# Pairing a minibinder with a DUF5615 family PIN-like protein

This site on a DUF5615 family PIN-like protein mixes strand backbone, hydrophobic side chains and charged groups. A binder must cover the greasy surface while compensating polar atoms for the water they lose. All structures and binding outcomes here were computed from modeled complexes, not measured.

Target sequence: MRRGLAGALQAVDLDCVTAVEAENLGRSDAEQLTYASATGCVMYTQNVRDFRILHQDWAASGRQHAGIVALGDQRASIGVQVRALQRLVEMEEEIGFANRFFYLQNYRD

Starting minibinder, 86 residues: SIYLRRKGRGSLASAGSSGDEQAAALLKALKRFLSFLKKNPEQREIFARIAAIYKEVRKKGFSKEDLRAIARRIDDAINSYWEKRQ

Here is the predicted structure of the unmutated complex.
């Protein structure tokens, strides 16, 4: 995950921890999602297909998570990603993020 | 991967909000989302489906159980579109 993105997110009041900072690097996708769920964090990932499948599997088996946001366009600049994430949070926080999968592209200008 | 949290705020606007207050906040959020979608003609089908949800919530209101159903309808509309493009 991009380190400049983490700093930019913190500057706009989105608390974040990288997988490196959480010492969670090298864990399976399910282990990473379990960590995010246990700490009340929304997962932000570039591995769209893997986490979409994981989300579908967890929904089918009744497993809970705190939400997944997937970046589909990896060419998106840090500024584009930050603005889209801010919009996503603004638009979806009233319902909540738990057990939902979001494509970040839906929240871009 | 990055793990995201909101600083000092919960998933909902406030703890203990009534169903009427949650409905009003949801309607405001949906209207804002519709304005956003209107700017992108490639998302016209999503706009139409979200607009239908907006009209239903505006006319009928909702409960907490309805909120989860509404969330699933929103996600179905948005994610189905992108899954066809994958």
């Amino acid at each position: 995950m991009r380190r400049g993105l983490a700093g930019a997110l913190q500057a706009v009041d989105l608390d974040c921890v990288t997988a490196v900072e959480a010492e969670n690097l090298g864990r399976s996708d399910a282990e990473q999602l379990t960590y995010a769920s246990a700490t009340g964090c929304v997962m932000y990932t570039q591995n769209v297909r893997d986490f979409r499948i994981l989300h579908q599997d967890w929904a089918a088996s009744g497993r809970q998570h705190a939400g997944i946001v997937a970046l589909g366009d990896q060419r998106a600049s840090i500024g584009v990603q930050v603005r889209a994430l801010q919009r996503l949070v603004e638009m979806e926080e009233e319902i909540g993020f738990a057990n939902r999968f979001f494509y970040l592209q839906n929240y871009r200008d | 991967s990055i793990y995201l949290r909101r600083k000092g705020r919960g998933s909902l606007a406030s703890a203990g909000s009534s169903g009427d207050e949650q409905a009003a906040a949801l309607l405001k959020a949906l209207k804002r989302f519709l304005s956003f979608l209107k700017k992108n003609p490639e998302q016209r089908e999503i706009f139409a489906r979200i607009a239908a949800i907006y009209k239903e919530v505006r006319k009928k209101g909702f409960s907490k159980e309805d909120l989860r159903a509404i969330a699933r309808r929103i996600d179905d509309a948005i994610n189905s579109y992108w899954e066809k493009r994958q």

Each trial mutated the template, meaning the best design so far. Mutated residues belong to the binder, and their contact partners to the target.

## Trial 1: p.Leu12Asp, p.Ala13Val, p.Leu67Asp, p.Asn79Asp

Loop residue Leu12 grazed Glu93, while Ala13 had no steady partner. In helix 3, Leu67 touched Ile95, and Asn79 contacted Tyr103 and hydrogen-bonded to Phe101's backbone. The variant was predicted to bind far worse. No reliable pose emerged, though placing a carboxylate beside hydrophobic Ile95 may have been costly.

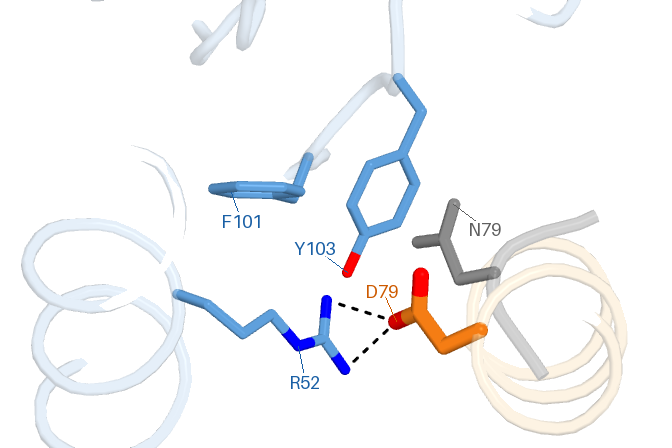
Binder p.Asn79Asp (old side chain gray, new orange) is shown with target Arg52, Phe101 and Tyr103 (blue). Throughout, dashed lines are the polar contacts of just the one model drawn; some don't hold up in repeat predictions, and the text doesn't count them.

## Trial 2: p.Arg6Lys, p.Lys7Arg, p.Gln22Ile

Strand residue Arg6 touched Val89 and salt-bridged Glu93, loop residue Lys7 met Asp13 and Asp15, and Gln22 in helix 1 grazed Glu94. Predicted binding improved, making this the template. Lys6 kept the bridge, Arg7 hydrogen-bonded to the backbones of Gln10 and Asp13, and Ile22 settled against Ile95. Both backbone pairing and hydrophobic burial plausibly helped.

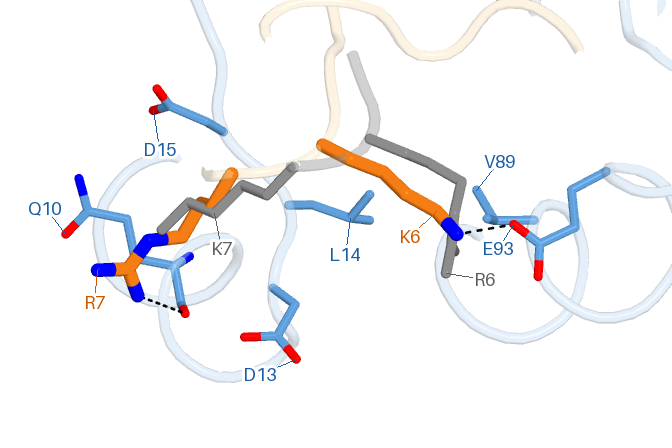
Binder p.Arg6Lys and p.Lys7Arg appear with target Gln10, Asp13 and Glu93.

## Trial 3: p.Arg32His, p.Trp82His

In helix 1, Arg32 contacted Met91 and Asn106's backbone, close to positively charged Arg87. In helix 3, Trp82 lay against Tyr103 and Gln105. I'd call this pair a predicted winner, and it was carried forward. His32 kept those contacts and probably eased the repulsion, while His82 hydrogen-bonded to Gln105 and Asn106.

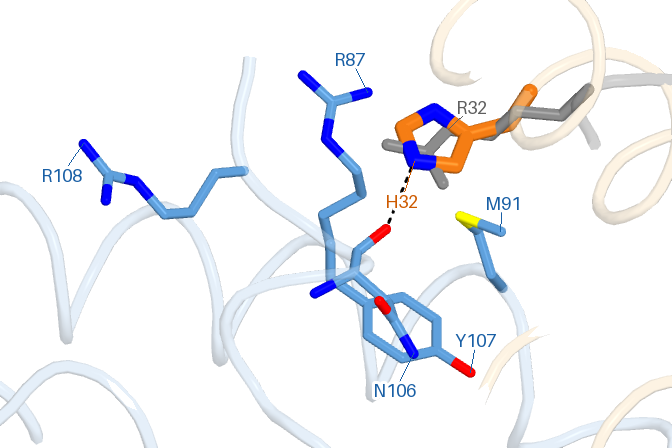
Binder p.Arg32His appears with target Arg87, Met91 and Asn106.

## Trial 4: p.Phe33Ala, p.His82Trp

Phe33 in helix 1 rested against Asn106 and Tyr107, and His82 bonded to Gln105 and Asn106. The variant was expected to bind worse and was dropped. Ala33 lacked steady contact, and Trp82 lost the Gln105 hydrogen bond. Either loss could have mattered.

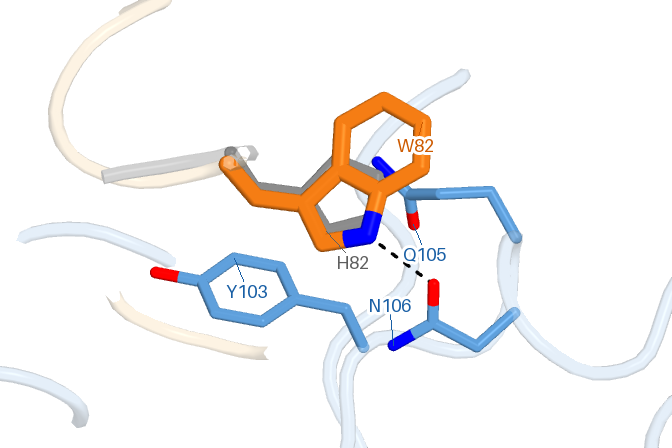
Binder p.His82Trp appears with target Tyr103, Gln105 and Asn106.

## Trial 5: p.Arg5His, p.Ala29Ile, p.Ile78Pro, p.Asn79Leu

Strand residue Arg5 paired with Asp15 through backbone and charge, while Ala29 in helix 1 grazed Met91 and Glu92. Ile78 touched Asn106, and Asn79 hydrogen-bonded to Phe101 and Asn106. Modeled binding deteriorated sharply, so the template stayed. There was no trustworthy pose, but proline may have disrupted helix 3, and leucine's side chain cannot hydrogen-bond.

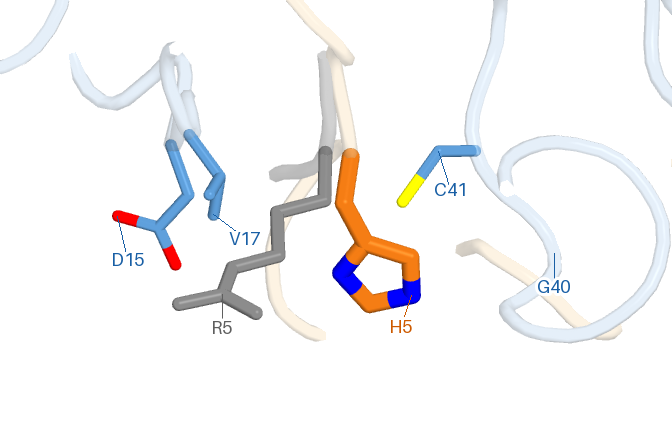
Binder p.Arg5His appears with target Asp15 and Cys41.

## Trial 6: p.Phe36Tyr, p.Asn79Lys

Phe36 in helix 1 brushed Gln105 and Asn106, while Asn79 bonded to Phe101 and Asn106. I'd call this pair a heavy loser in predicted binding, and it was discarded. Tyr36 remained peripheral, but Lys79 only skimmed Gln56 and Tyr103. Losing an amide, which both donates and accepts hydrogen bonds, was a plausible cost, though not isolated.

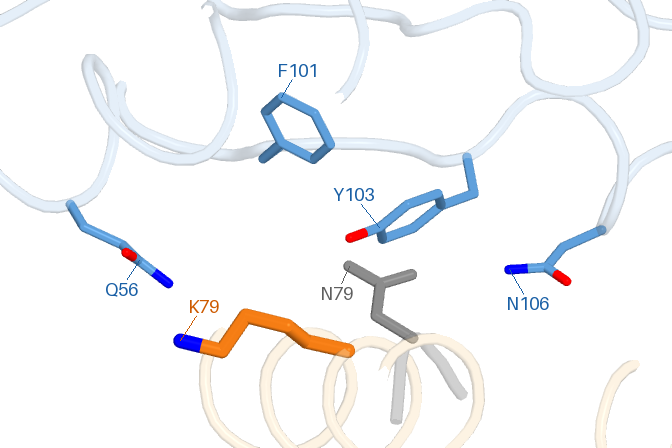
Binder p.Asn79Lys appears with target Phe101, Tyr103 and Asn106.

## Trial 7: p.His32Leu, p.Asp75Leu

His32 touched Arg87 and Met91 and bonded to Asn106's backbone. Asp75 in helix 3 salt-bridged Arg100. The variant was predicted to bind far worse and was rejected. Its pose was uncertain, but leucine side chains presumably could replace neither polar interaction.

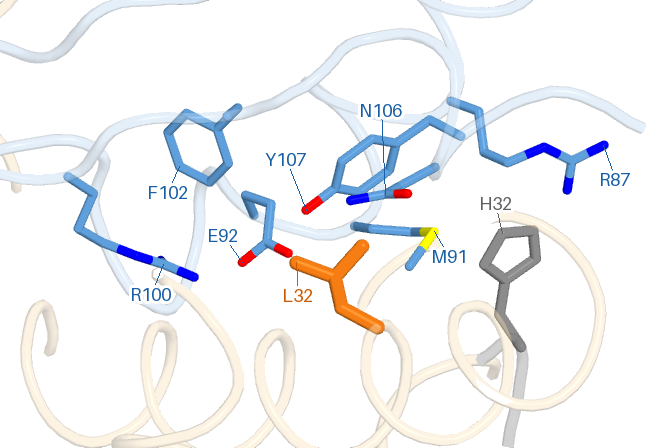
Binder p.His32Leu is overlaid on the earlier pose with target Arg87, Met91 and Asn106.

## Trial 8: p.Gly8Ser, p.Gly16Phe, p.Ala29Ser, p.Glu83Asp

Neither loop glycine had a steady partner, Ala29 grazed Met91 and Glu92, and Glu83 in helix 3 touched Arg52 and Tyr103. Computed binding improved, and all four mutations entered the template. Asp83 salt-bridged Arg52 and hydrogen-bonded to Tyr103, while the others gained no contacts. The shorter acid may have been better positioned, although changes in loop flexibility could also have contributed.

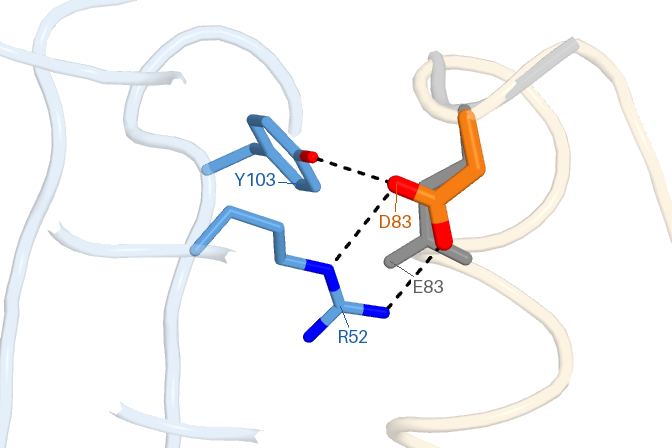
Binder p.Glu83Asp appears with target Arg52 and Tyr103.

## Trial 9: p.Glu21Gln, p.Ala25Val

In helix 1, Glu21 sat near like-charged Glu94, and Ala25 touched Ile95. I'd call this a predicted loser, leaving the template unchanged. Gln21 removed the repulsion, but Val25 met Glu94 instead of Ile95, and binder Lys6 lost its Glu93 bridge. The branched valine may have shifted the fit.

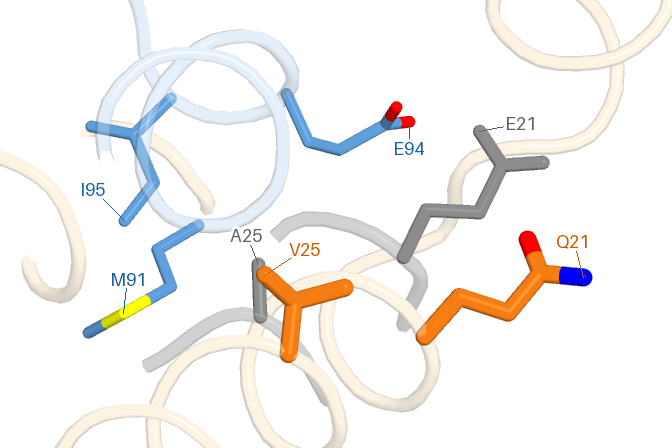
Binder p.Glu21Gln and p.Ala25Val appear with target Glu94 and Ile95.

## Trial 10: p.Ser29Lys, p.Ala71Trp

Ser29 skimmed Met91 and Glu92, and Ala71 in helix 3 skimmed Ile95 and Arg100. The variant was expected to bind far worse and was dropped. Lys29 salt-bridged Glu92 but approached positive Arg100. Trp71 pressed against Ile95 and Arg100, while binder Ile22 lost Ile95. Crowding or repulsion perhaps outweighed the gains.

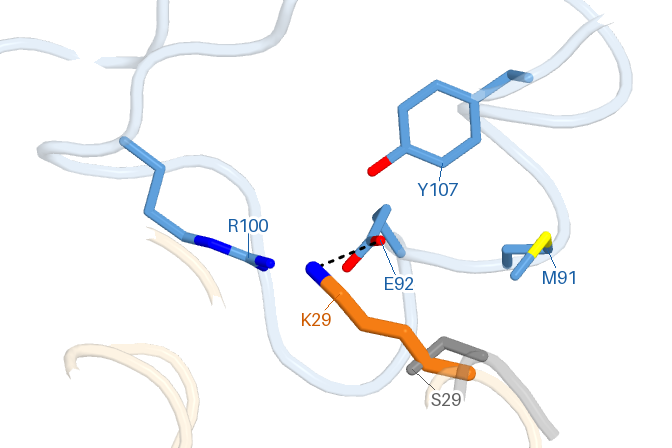
Binder p.Ser29Lys appears with target Met91, Glu92 and Arg100.

## Trial 11: p.Asn79Asp, p.His82Leu

Between them, Asn79 and His82 hydrogen-bonded to Phe101, Gln105 and Asn106. Predicted binding deteriorated greatly, so the template stood. Asp79 salt-bridged Arg52, and Leu82 touched only Tyr103. The new charge pair apparently could not repay the lost hydrogen bonds.

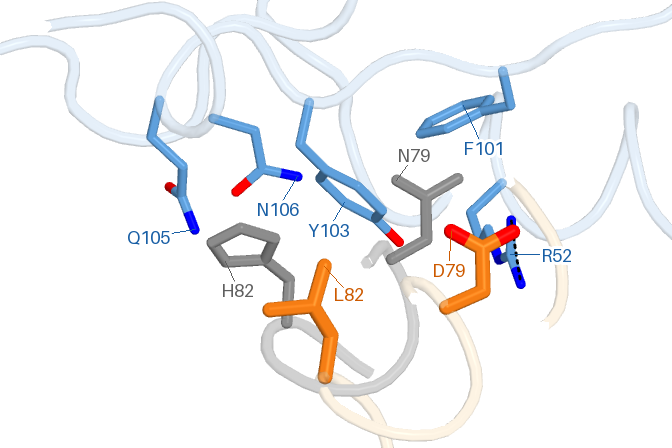
Binder p.Asn79Asp and p.His82Leu appear with target Arg52, Tyr103 and Asn106.

## Trial 12: p.Ser1Trp, p.Ala71Gln

Terminal Ser1 hydrogen-bonded to Ala19 and Gln32, and Ala71 brushed Ile95 and Arg100. I'd call this a predicted loser by a wide margin, and it was set aside. Trp1 added contacts with Met43, Thr45 and Phe51, and Gln71 leaned on Arg100. However, binder Ile22 lost Ile95, and binder Ser17 and Arg72 lost bonds to the target backbone, suggesting that added bulk displaced other contacts.

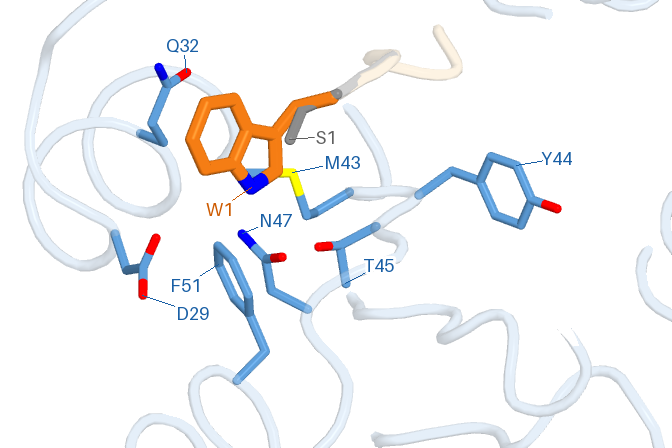
Binder p.Ser1Trp appears with target Gln32, Met43, Thr45 and Phe51.

## Trial 13: p.Leu4Ile, p.Ala71Val, p.Asp75Asn

Strand residue Leu4 paired with Val42's backbone and touched Tyr44. Ala71 grazed Ile95 and Arg100, and Asp75 salt-bridged Arg100. The variant was predicted to bind far worse and was discarded. Without a dependable pose, lost charge and awkward side-chain branching remained only candidate explanations.

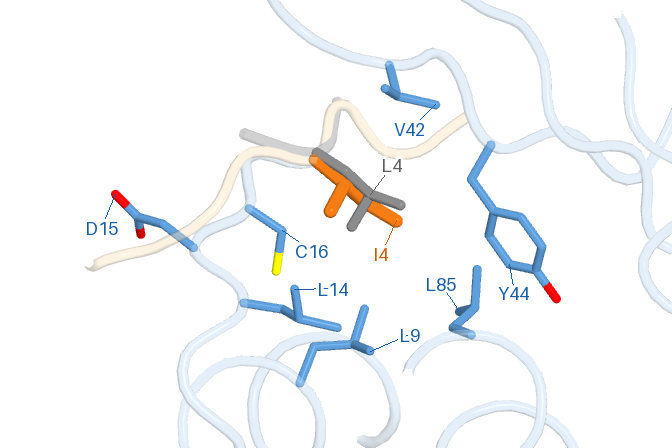
Binder p.Leu4Ile appears with target Cys16, Val42 and Tyr44.

## Trial 14: p.Lys6Arg, p.Ile22Asn, p.His32Arg, p.His82Tyr

Lys6 salt-bridged Glu93, Ile22 touched Ile95, and both histidines bonded to Asn106, with His82 also reaching Gln105. Modeled binding fell steeply, so the template remained. Arg6 lost the bridge, Asn22 left Ile95, Arg32 retained only Met91, and Tyr82 lost the Gln105 hydrogen bond. These losses probably accumulated.

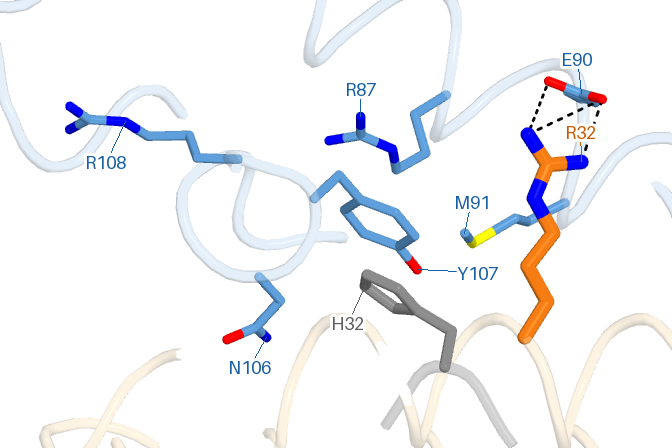
Binder p.His32Arg appears with target Arg87, Met91 and Asn106.

## Trial 15: p.Ala15Gly, p.Phe36Lys

Loop residue Ala15 had no steady partner, and Phe36 lay against Asn106. I'd call this a predicted winner, and both mutations were kept. Gly15 remained unengaged, while Lys36 retained Asn106 and hydrogen-bonded to Arg108's backbone. A flexible donor plausibly suited this polar edge, though the glycine may also have helped.

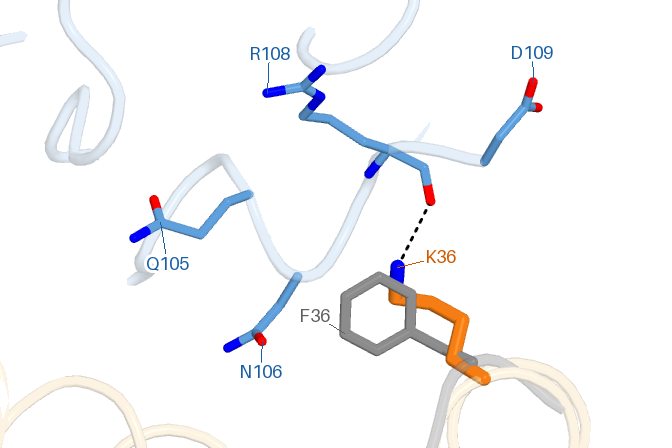
Binder p.Phe36Lys appears with target Asn106 and Arg108.

## Trial 16: p.Arg72Gln, p.Asp75Ser

In helix 3, Arg72 brushed Asn99 and Arg100, and Asp75 salt-bridged Arg100. The variant was expected to bind worse and was dropped. Gln72 bonded to Asn99's backbone and Ser75 to Arg100, but these hydrogen bonds probably fell short of the charge pair.

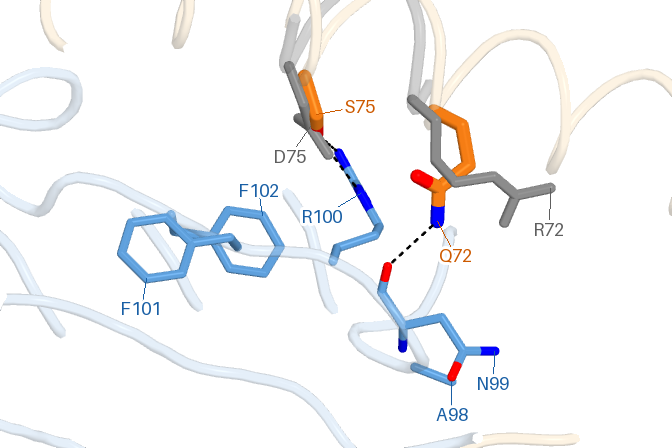
Binder p.Arg72Gln and p.Asp75Ser appear with target Asn99 and Arg100.

## What the predictions favor

The best design came from trial 15 and also carried the mutations of trials 2, 3 and 8. It had a confidently modeled interface and was predicted to bind far better than the start.

Final sequence: SIYLRKRSRGSLASGFSSGDEIAAALLKSLKHFLSKLKKNPEQREIFARIAAIYKEVRKKGFSKEDLRAIARRIDDAINSYHDKRQ

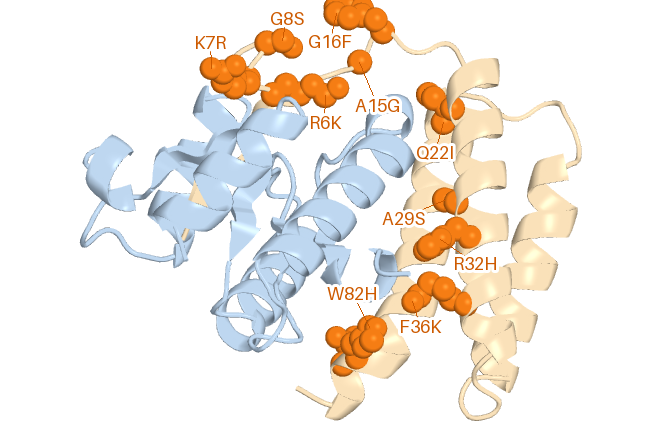
The final complex shows the target in pale blue and the binder in pale orange, with mutated side chains as orange spheres.

Because mutations always came in groups, individual preferences remained inferences. The predictions favored a binder strand, Ile2 through Arg5, paired with the target backbone, with aromatic Tyr3 nestled against target Tyr35 and Met43. Beyond it, binder Lys6 supplied positive charge for Glu93, and Arg7 extended the pairing.

In helix 1, they favored hydrophobic Ile22 against Ile95, aromatic Phe33 against Tyr107, and His32 and Lys36 as hydrogen-bond donors to the target backbone. Helix 3 did best with the acids Asp75 and Asp83 facing Arg100 and Arg52, and with polar Asn79 and His82 bonding around Phe101 and Asn106.

The predictions argued against replacing binder Asn79, Asp75 or either histidine, enlarging Ala25 or Ala71, and bringing positive charge close to target Arg87 or Arg100. New contacts from bulky side chains did not appear to repay the loss of established ones.